# Editing a minibinder against a Sporomusaceae response regulator

The target is a response regulator receiver domain-containing protein from Sporomusaceae.

Target sequence: MNETILVVEDEPAISKIVKLYLQREGFTVYTAADGEQALAMEEEYRPTLLILDVMLPKLSGWEICQHIQRPVSIIFLTADCNESDKLTAFSLGADDYITKPFSPRELVARVKAVLRASNRPSQ

Starting binder sequence: FALYRLLRSGSPRTRELVSELVDVMIRSFLGLGDFPEEYARLLSGLSESERERWREFYREMAEDFREWLRQ

Predicted complex (target, then binder):
């Protein structure tokens, strides 16, 4: 179906590129540049998946994840893939994480994989 | 993804220029016109090493966009 993705990234160049690649795959894409905007947009648009940069103004990606009250698929974007960040991501129930630098094609593939897993039909 | 190397080392001014360059690139890919003077002006604001990293990124994007058109 036509899934809705919220991309939370404060770097405009990266946000624009990620949005372009996801829209080319047929997703509906919204963007937020800080944690407060992200929470407001999550509540309003109820996306099926969030792409959350960990390092954001106002609220971190970790804090945004903790405030979300409904089940939603989450992929974190992180500058470091250290053991502490991996443990934090999994403890918060993240579906995947992506370390920077990443290719936009890799990001799309991981989004599709996460959405496929969350919608696994019984066949 | 060459964009990350460019942004990681860039000043706030470089980040503004790169954001505008991304806008111009996307408009061009979508067939919304040629912007050679705007593009040249924005590139002139980058150092030579920054321009080389931008060109590397642009080649990556252009290749992906051409592949999408073929599909």
């Amino acid at each position: 179906m036509n899934e809705t993705i919220l991309v939370v990234e404060d770097e405009p160049a990266i946000s624009k590129i990620v949005k372009l690649y996801l829209q080319r795959e047929g997703f509906t894409v919204y963007t937020a540049a800080d944690g407060e905007q992200a929470l407001a947009m999550e509540e309003e648009y109820r996306p099926t998946l969030l792409i959350l940069d960990v390092m954001l103004p106002k609220l971190s990606g970790w804090e945004i994840c903790q405030h979300i009250q409904r089940p939603v698929s989450i992929i974190f974007l992180t500058a470091d893939c250290n053991e502490s960040d991996k443990l934090t991501a999994f403890s918060l129930g993240a579906d995947d994480y992506i370390t920077k630098p990443f290719s936009p094609r890799e990001l799309v593939a991981r989004v599709k994989a996460v959405l496929r897993a969350s919608n696994r039909p019984s066949q | 993804f060459a964009l990350y190397r460019l942004l990681r080392s860039g000043s706030p001014r470089t980040r503004e220029l790169v954001s505008e360059l991304v806008d111009v690139m996307i408009r061009s890919f979508l067939g919304l016109g040629d912007f050679p003077e705007e593009y040249a002006r924005l590139l002139s604001g980058l150092s030579e090493s920054e321009r080389e990293r931008w060109r590397e990124f642009y080649r990556e994007m252009a290749e992906d966009f051409r592949e999408w058109l073929r599909q």

All structures here are computed, and each outcome reflects a prediction about the interface rather than a measured affinity.

## Mutant 1: V22A and M25F

V22A with M25F ranks far lower than the parent, the starting binder. In helix 2, V22 rests against target A13, K16 and I17, while M25 only grazes I17. Alanine may leave a gap and phenylalanine may crowd its neighbors, but the mutant has no reliable pose in which to check either idea.

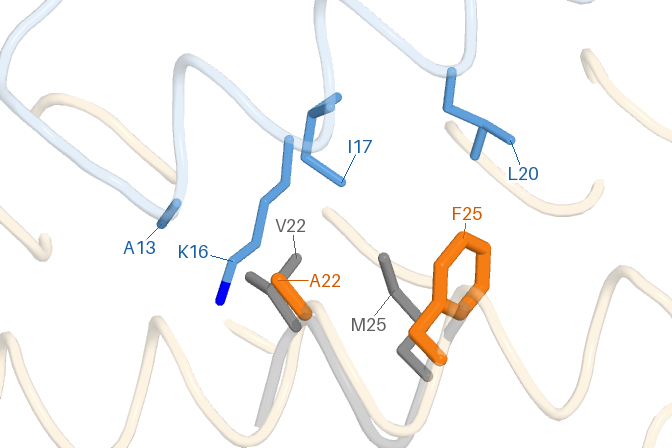
V22A and M25F near target A13, K16, I17 and L20, with old side chains gray, new ones orange and target residues blue. Throughout, dashed lines are the polar contacts of just the one model drawn; some don't hold up in repeat predictions, and the text doesn't count them.

## Mutant 2: D23Y and F65I

This pair ranks much lower, and its placement is uncertain. The parent's D23, in helix 2, forms a salt bridge with target K16 that neutral tyrosine cannot replace. F65, in helix 4, only brushes target R24, so the lost charge is the likelier cause.

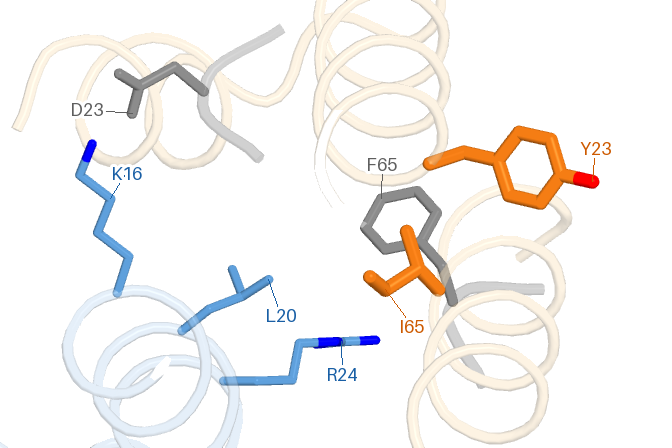
F65I and D23Y with target K16, L20 and R24.

## Mutant 3: L3R, L7F, D23R and I26V

Together these edits rank far lower and yield no dependable pose. In the parent's helix 1, L3 meets target A13, and L7 meets E11 and I14. Binder I26, in helix 2, covers target L20. D23R puts a positive charge where target K16 had a negative partner, which could repel it, although any of the edits may contribute.

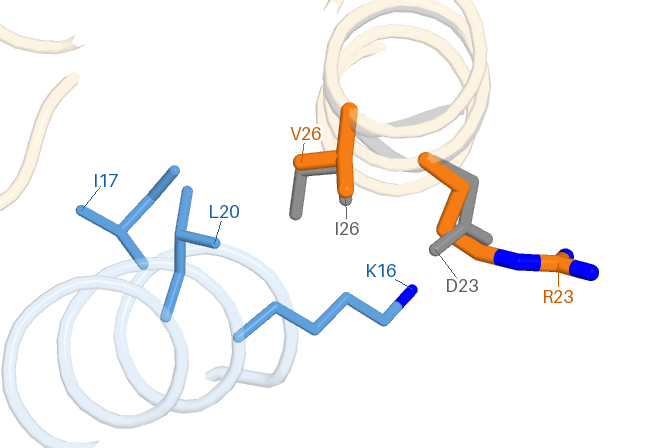
I26V and D23R, laid onto the parent's pose, with target K16, I17 and L20.

## Mutant 4: L3E and F65L

The ranking falls sharply with L3E and F65L, and the binder cannot be placed with confidence. Glutamate brings a charge to the nonpolar contact between binder L3 and target A13, where burying it would be costly. Leucine keeps binder position 65 hydrophobic and seems the milder edit.

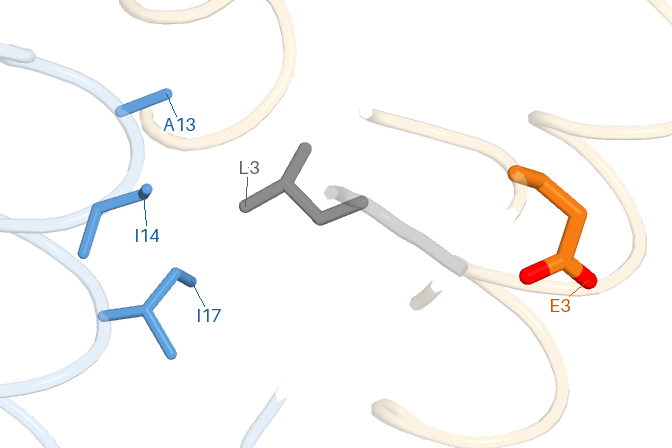
L3E, laid onto the parent's pose, with target A13, I14 and I17.

## Mutant 5: F1M and F65Q

F1M with F65Q ranks higher and becomes the parent. At the binder's N-terminus, methionine keeps the ring's contacts with target I17, F102 and P104, and its backbone hydrogen-bonds to that of F102. Q65 turns a faint contact with target R24 into a hydrogen bond, suggesting that an amide suits this polar neighbor.

Elsewhere, binder E67 gains a salt bridge with target R105, while binder W68 loses contact with target Y21. Either edit could account for the rise.

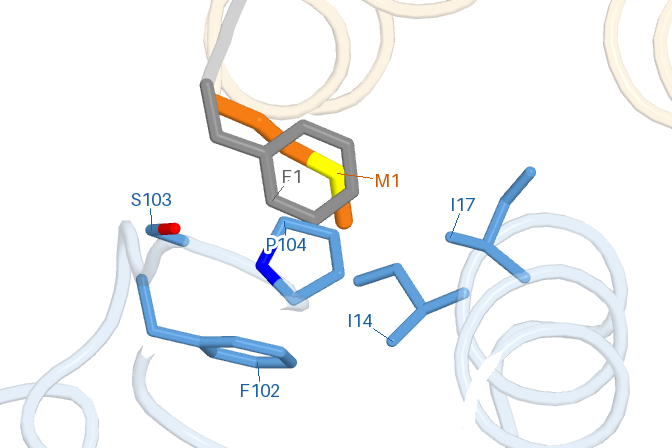
F1M with target I14, I17, F102, S103 and P104.

## Mutant 6: V22I and M25E

The mutant carrying V22I and M25E ranks far lower, with no trustworthy pose. Binder V22 lies against target K16 and I17, where an extra carbon may not fit. M25E also introduces a charge beside the target's hydrophobic I17. As in mutant 1, both positions change together, so their effects cannot be separated.

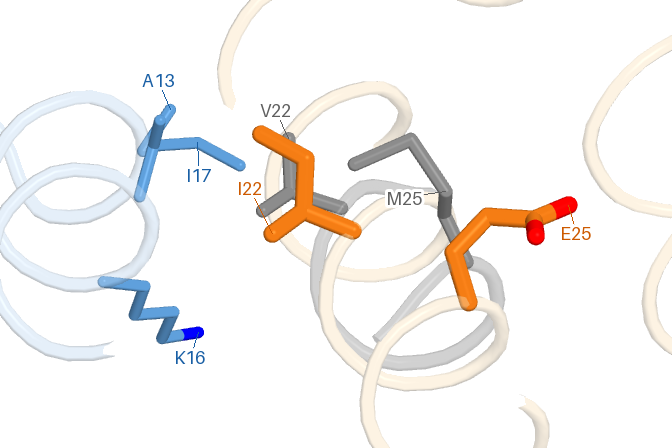
V22I and M25E with target A13, K16 and I17.

## Mutant 7: M1F and V22T

Combining M1F with V22T ranks lower. The restored ring touches target I17, F102 and P104 and adds S103, but the backbone hydrogen bond to F102 disappears. Binder Y4 gains target I14 and F102, while binder L7 loses A13.

Threonine keeps valine's shape and its contacts with target K16 and I17, but brings a hydroxyl beside a hydrophobic surface. That mismatch or the missing hydrogen bond could explain the drop.

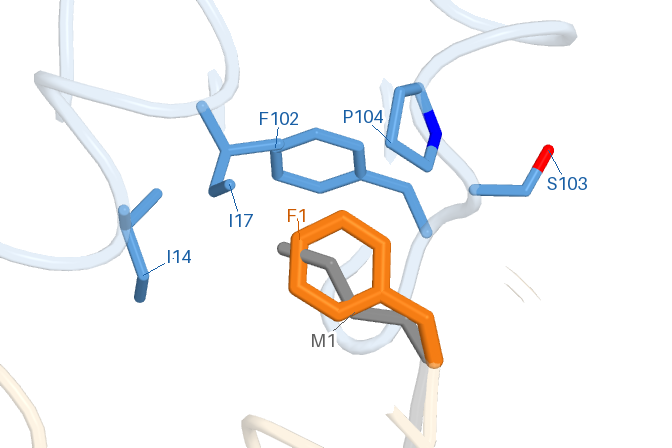
M1F with target I14, I17, F102, S103 and P104.

## Mutant 8: Y4F and M61A

These edits rank higher, and both carry forward. In helix 1, Y4 contacts target K100 and P101, and F4 extends this to I14 and F102. Without the hydroxyl, the ring may settle more easily against these largely nonpolar surfaces. Binder L3 also gains target I14, although binder M1 loses F102.

In helix 4, alanine reduces M61's contact with target Y21 to a light touch. The added contacts thus center on helix 1, though neither edit is tested alone.

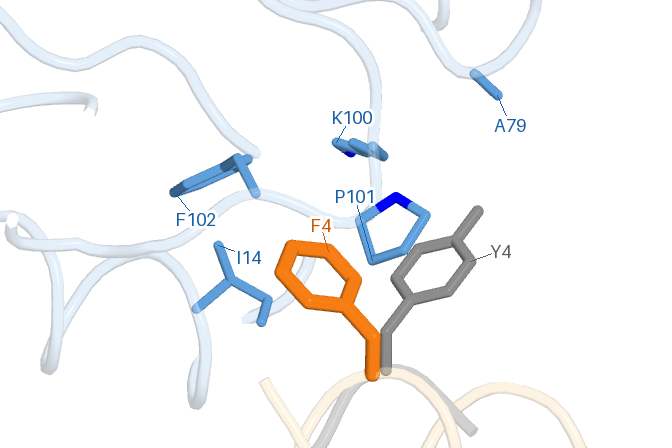
Y4F with target I14, A79, K100, P101 and F102.

## Mutant 9: F4Y and Q65F

Reverting through F4Y and Q65F ranks far lower. Tyrosine keeps the ring's contacts with target I14, K100, P101 and F102, whereas F65 loses the hydrogen bond to target R24 and makes no lasting contact. This points toward binder position 65, but a cost from the tyrosine hydroxyl remains possible.

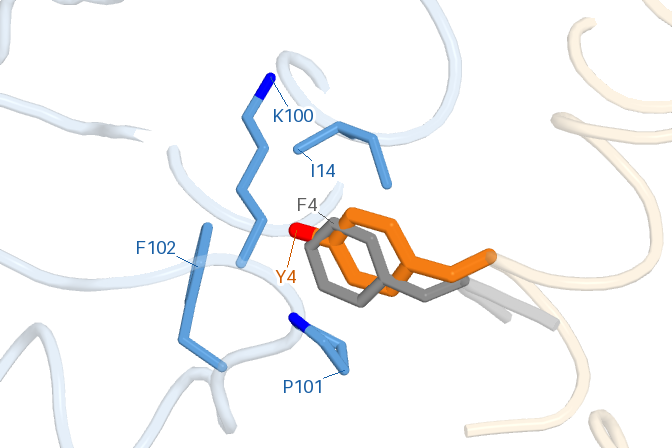
F4Y with target I14, K100, P101 and F102.

## Mutant 10: F4I and D23Q

With F4I and D23Q, the binder ranks much lower and its pose is unresolved. Branched isoleucine probably cannot cover target I14 and the K100–F102 loop as the flat ring does. Glutamine can hydrogen-bond, but lacks the charge for a salt bridge with target K16.

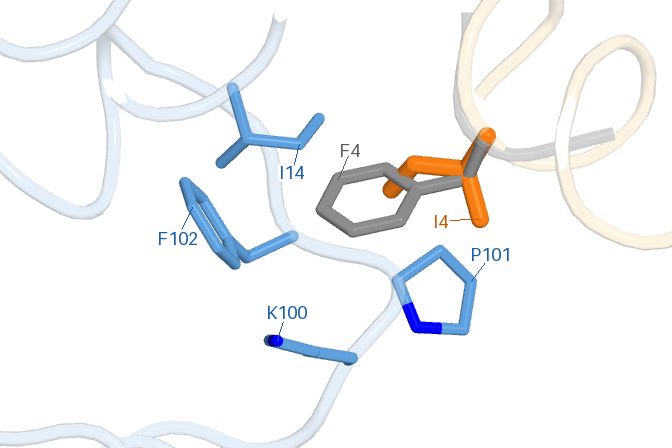
F4I, laid onto the parent's pose, with target I14, K100, P101 and F102.

## Mutant 11: F4A and R15V

A steep fall in rank follows F4A and R15V, with no convincing placement. Alanine removes the ring that spans target I14 and the K100–F102 loop. R15, in helix 2, only skims target E11 in this parent, so the missing ring seems the larger loss, although valine also removes a complementary charge.

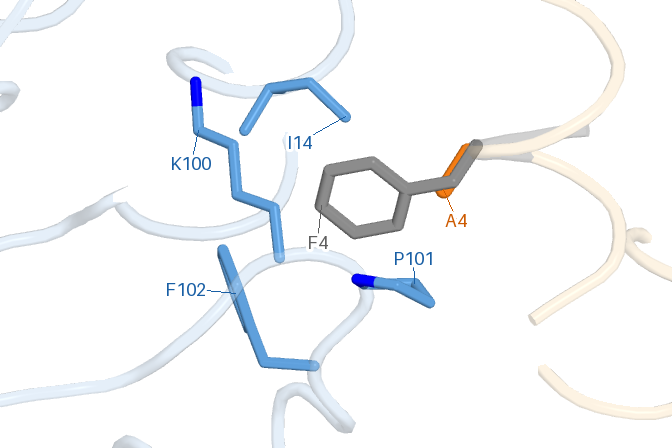
F4A, laid onto the parent's pose, with target I14, K100, P101 and F102.

## Mutant 12: G10A, R15K, L30R and R53L

This combination ranks higher and is the new parent. K15 forms a salt bridge with target E11, which arginine was only grazing. In helix 2, R30 reaches target Q23 with a hydrogen bond where leucine made no stable contact. Binder L7 loses target A13.

Binder positions 10, in a loop, and 53, in helix 4, have no persistent target contact before or after. The new polar pairs are a plausible explanation, but effects on the binder's own fold may also matter.

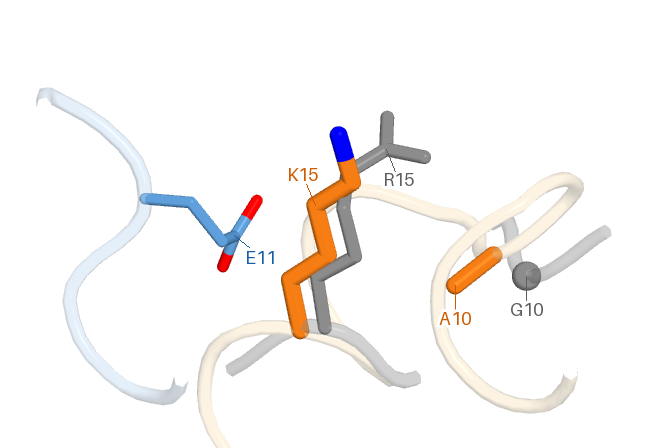
R15K and G10A with target E11.

## Mutant 13: K15R and A61M

K15R with A61M ranks level with the parent, which stays. Arginine preserves the salt bridge to target E11. Methionine lies against target I17 and Y21, where alanine only brushed Y21 and R24. Meanwhile, binder Q65 loses its close fit against R24, and binder W68 loses its hydrogen bond to that residue's backbone. These changes may offset one another.

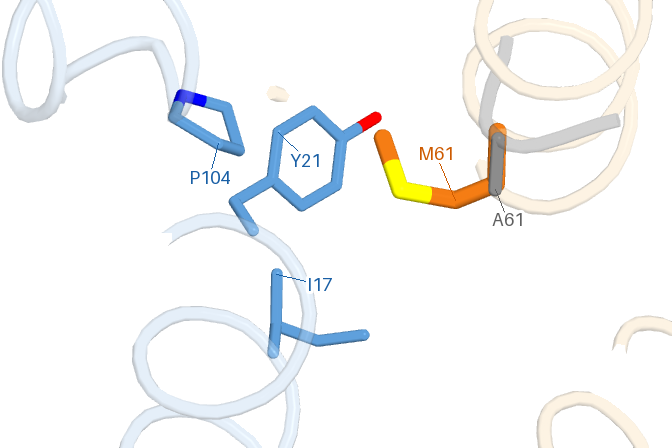
A61M with target I17, Y21 and P104.

## Mutant 14: I26W and W68Q

This mutant ranks far lower. Binder I26 contacts target K16 and L20, whereas tryptophan leaves K16 and spreads across L20, Y21 and R24. In helix 4, Q68 still touches target R24 but lacks W68's hydrogen bond to its backbone.

Binder K15 fits closer to target E11, but the R30 bond to target Q23, the close fit of Q65 against R24 and the E67 bridge to R105 all disappear. Moving a bulky ring from one helix to another may unsettle this whole edge.

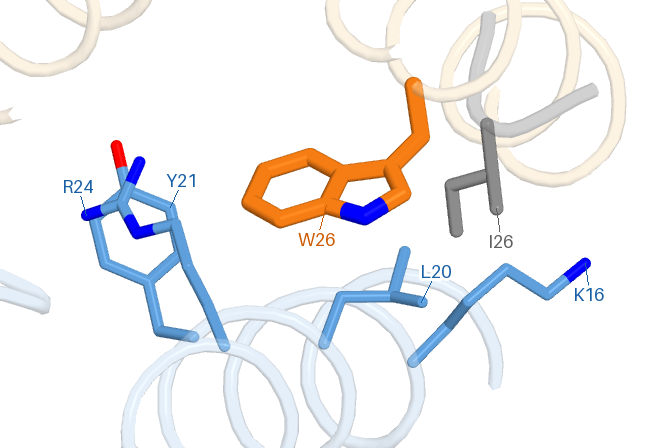
I26W with target K16, L20, Y21 and R24.

## Mutant 15: L3V and D64F

L3V plus D64F ranks lower. The shorter V3 trades target A13 and I14 for I17, and binder M1 regains target F102. In helix 4, F64 lies against target Y21, P104 and R105, but cannot make aspartate's hydrogen bond to Y21 or its salt bridge to R105. Added nonpolar contact apparently does not make up for the losses at these two positions.

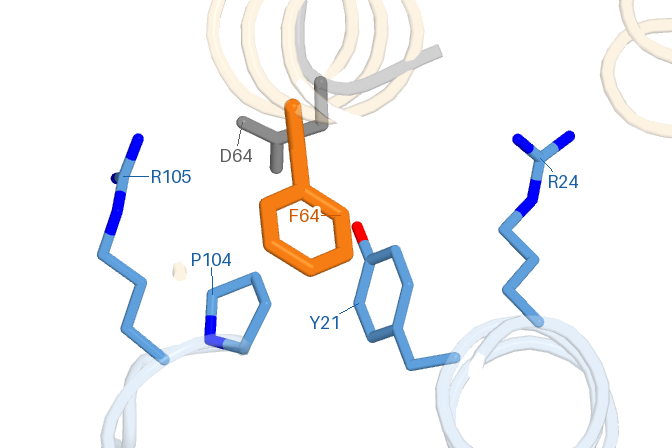
D64F with target Y21, R24, P104 and R105.

## Mutant 16: L7R and F57Y

The L7R and F57Y mutant ranks far below the parent. R7 gains a salt bridge to target E11 but gives up leucine's contact with I14, and binder K15 loses its own bridge to E11. Arginine thus seems to take over an existing pairing at the cost of hydrophobic contact. In helix 4, Y57 still touches target I17, though its hydroxyl may carry a separate cost.

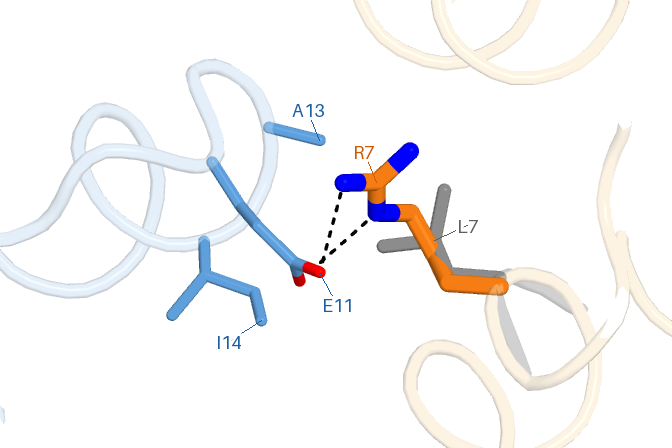
L7R with target E11, A13 and I14.

## Mutant 17: K15R and F57L

The ranking is essentially unchanged by K15R and F57L, so the parent is kept. R15 only grazes target E11, losing the salt bridge, and the smaller L57 retains just a trace of contact with target I17. Binder L3 now reaches I17 and may compensate, but the contacts do not fully explain the tie.

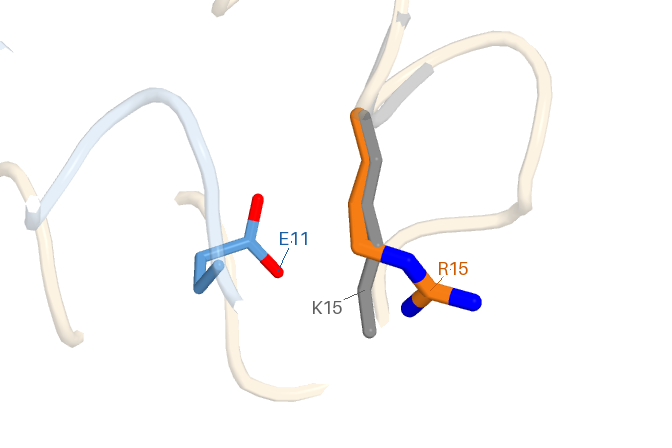
K15R with target E11.

## The final design

Mutant 12 is the best overall, ranking far higher than the start with a confident predicted interface. It carries F1M, Y4F, G10A, R15K, L30R, R53L, M61A and F65Q.

Final binder sequence: MALFRLLRSASPRTKELVSELVDVMIRSFRGLGDFPEEYARLLSGLSESERELWREFYREAAEDQREWLRQ

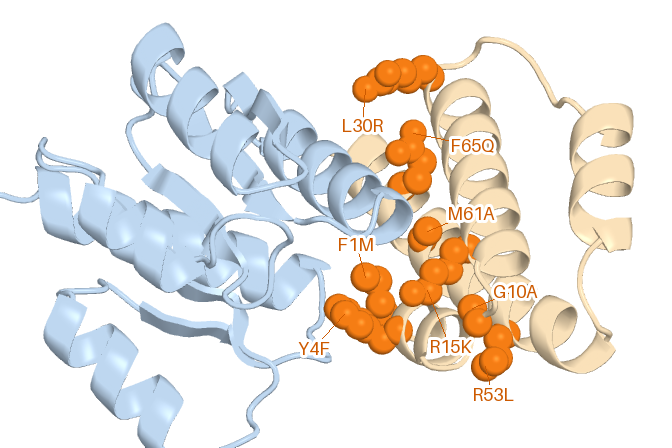
The final complex, with the target pale blue, the binder pale orange and side chains that differ from the start as orange spheres.

## What this target wants from a binder

The predictions favor a hydrophobic center over target A13, I14, I17, L20 and the K100–P104 stretch. Binder M1, L3, F4, L7, V22, I26 and F57 supply it. Position 4 appears to need an aromatic ring, preferably phenylalanine, while the others suit nonpolar side chains near their present size. Leucine at 57 and either alanine or methionine at 61 appear tolerated.

Around that center, the predictions favor complementary polar groups. Binder D23 and S19 meet target K16, binder D64 meets Y21 and R105, and binder E67 also pairs with R105. Lysine or arginine at binder position 15 faces target E11, and binder R30 reaches Q23. Binder Q65 and W68 hydrogen-bond to the side of the interface formed by target R24.

The predictions disfavor removing the acids at binder positions 23 and 64, charging positions 3, 7 or 25, resizing V22, enlarging I26, and replacing Q65 or W68. Every mutant combines edits, so these preferences are inferences about individual positions.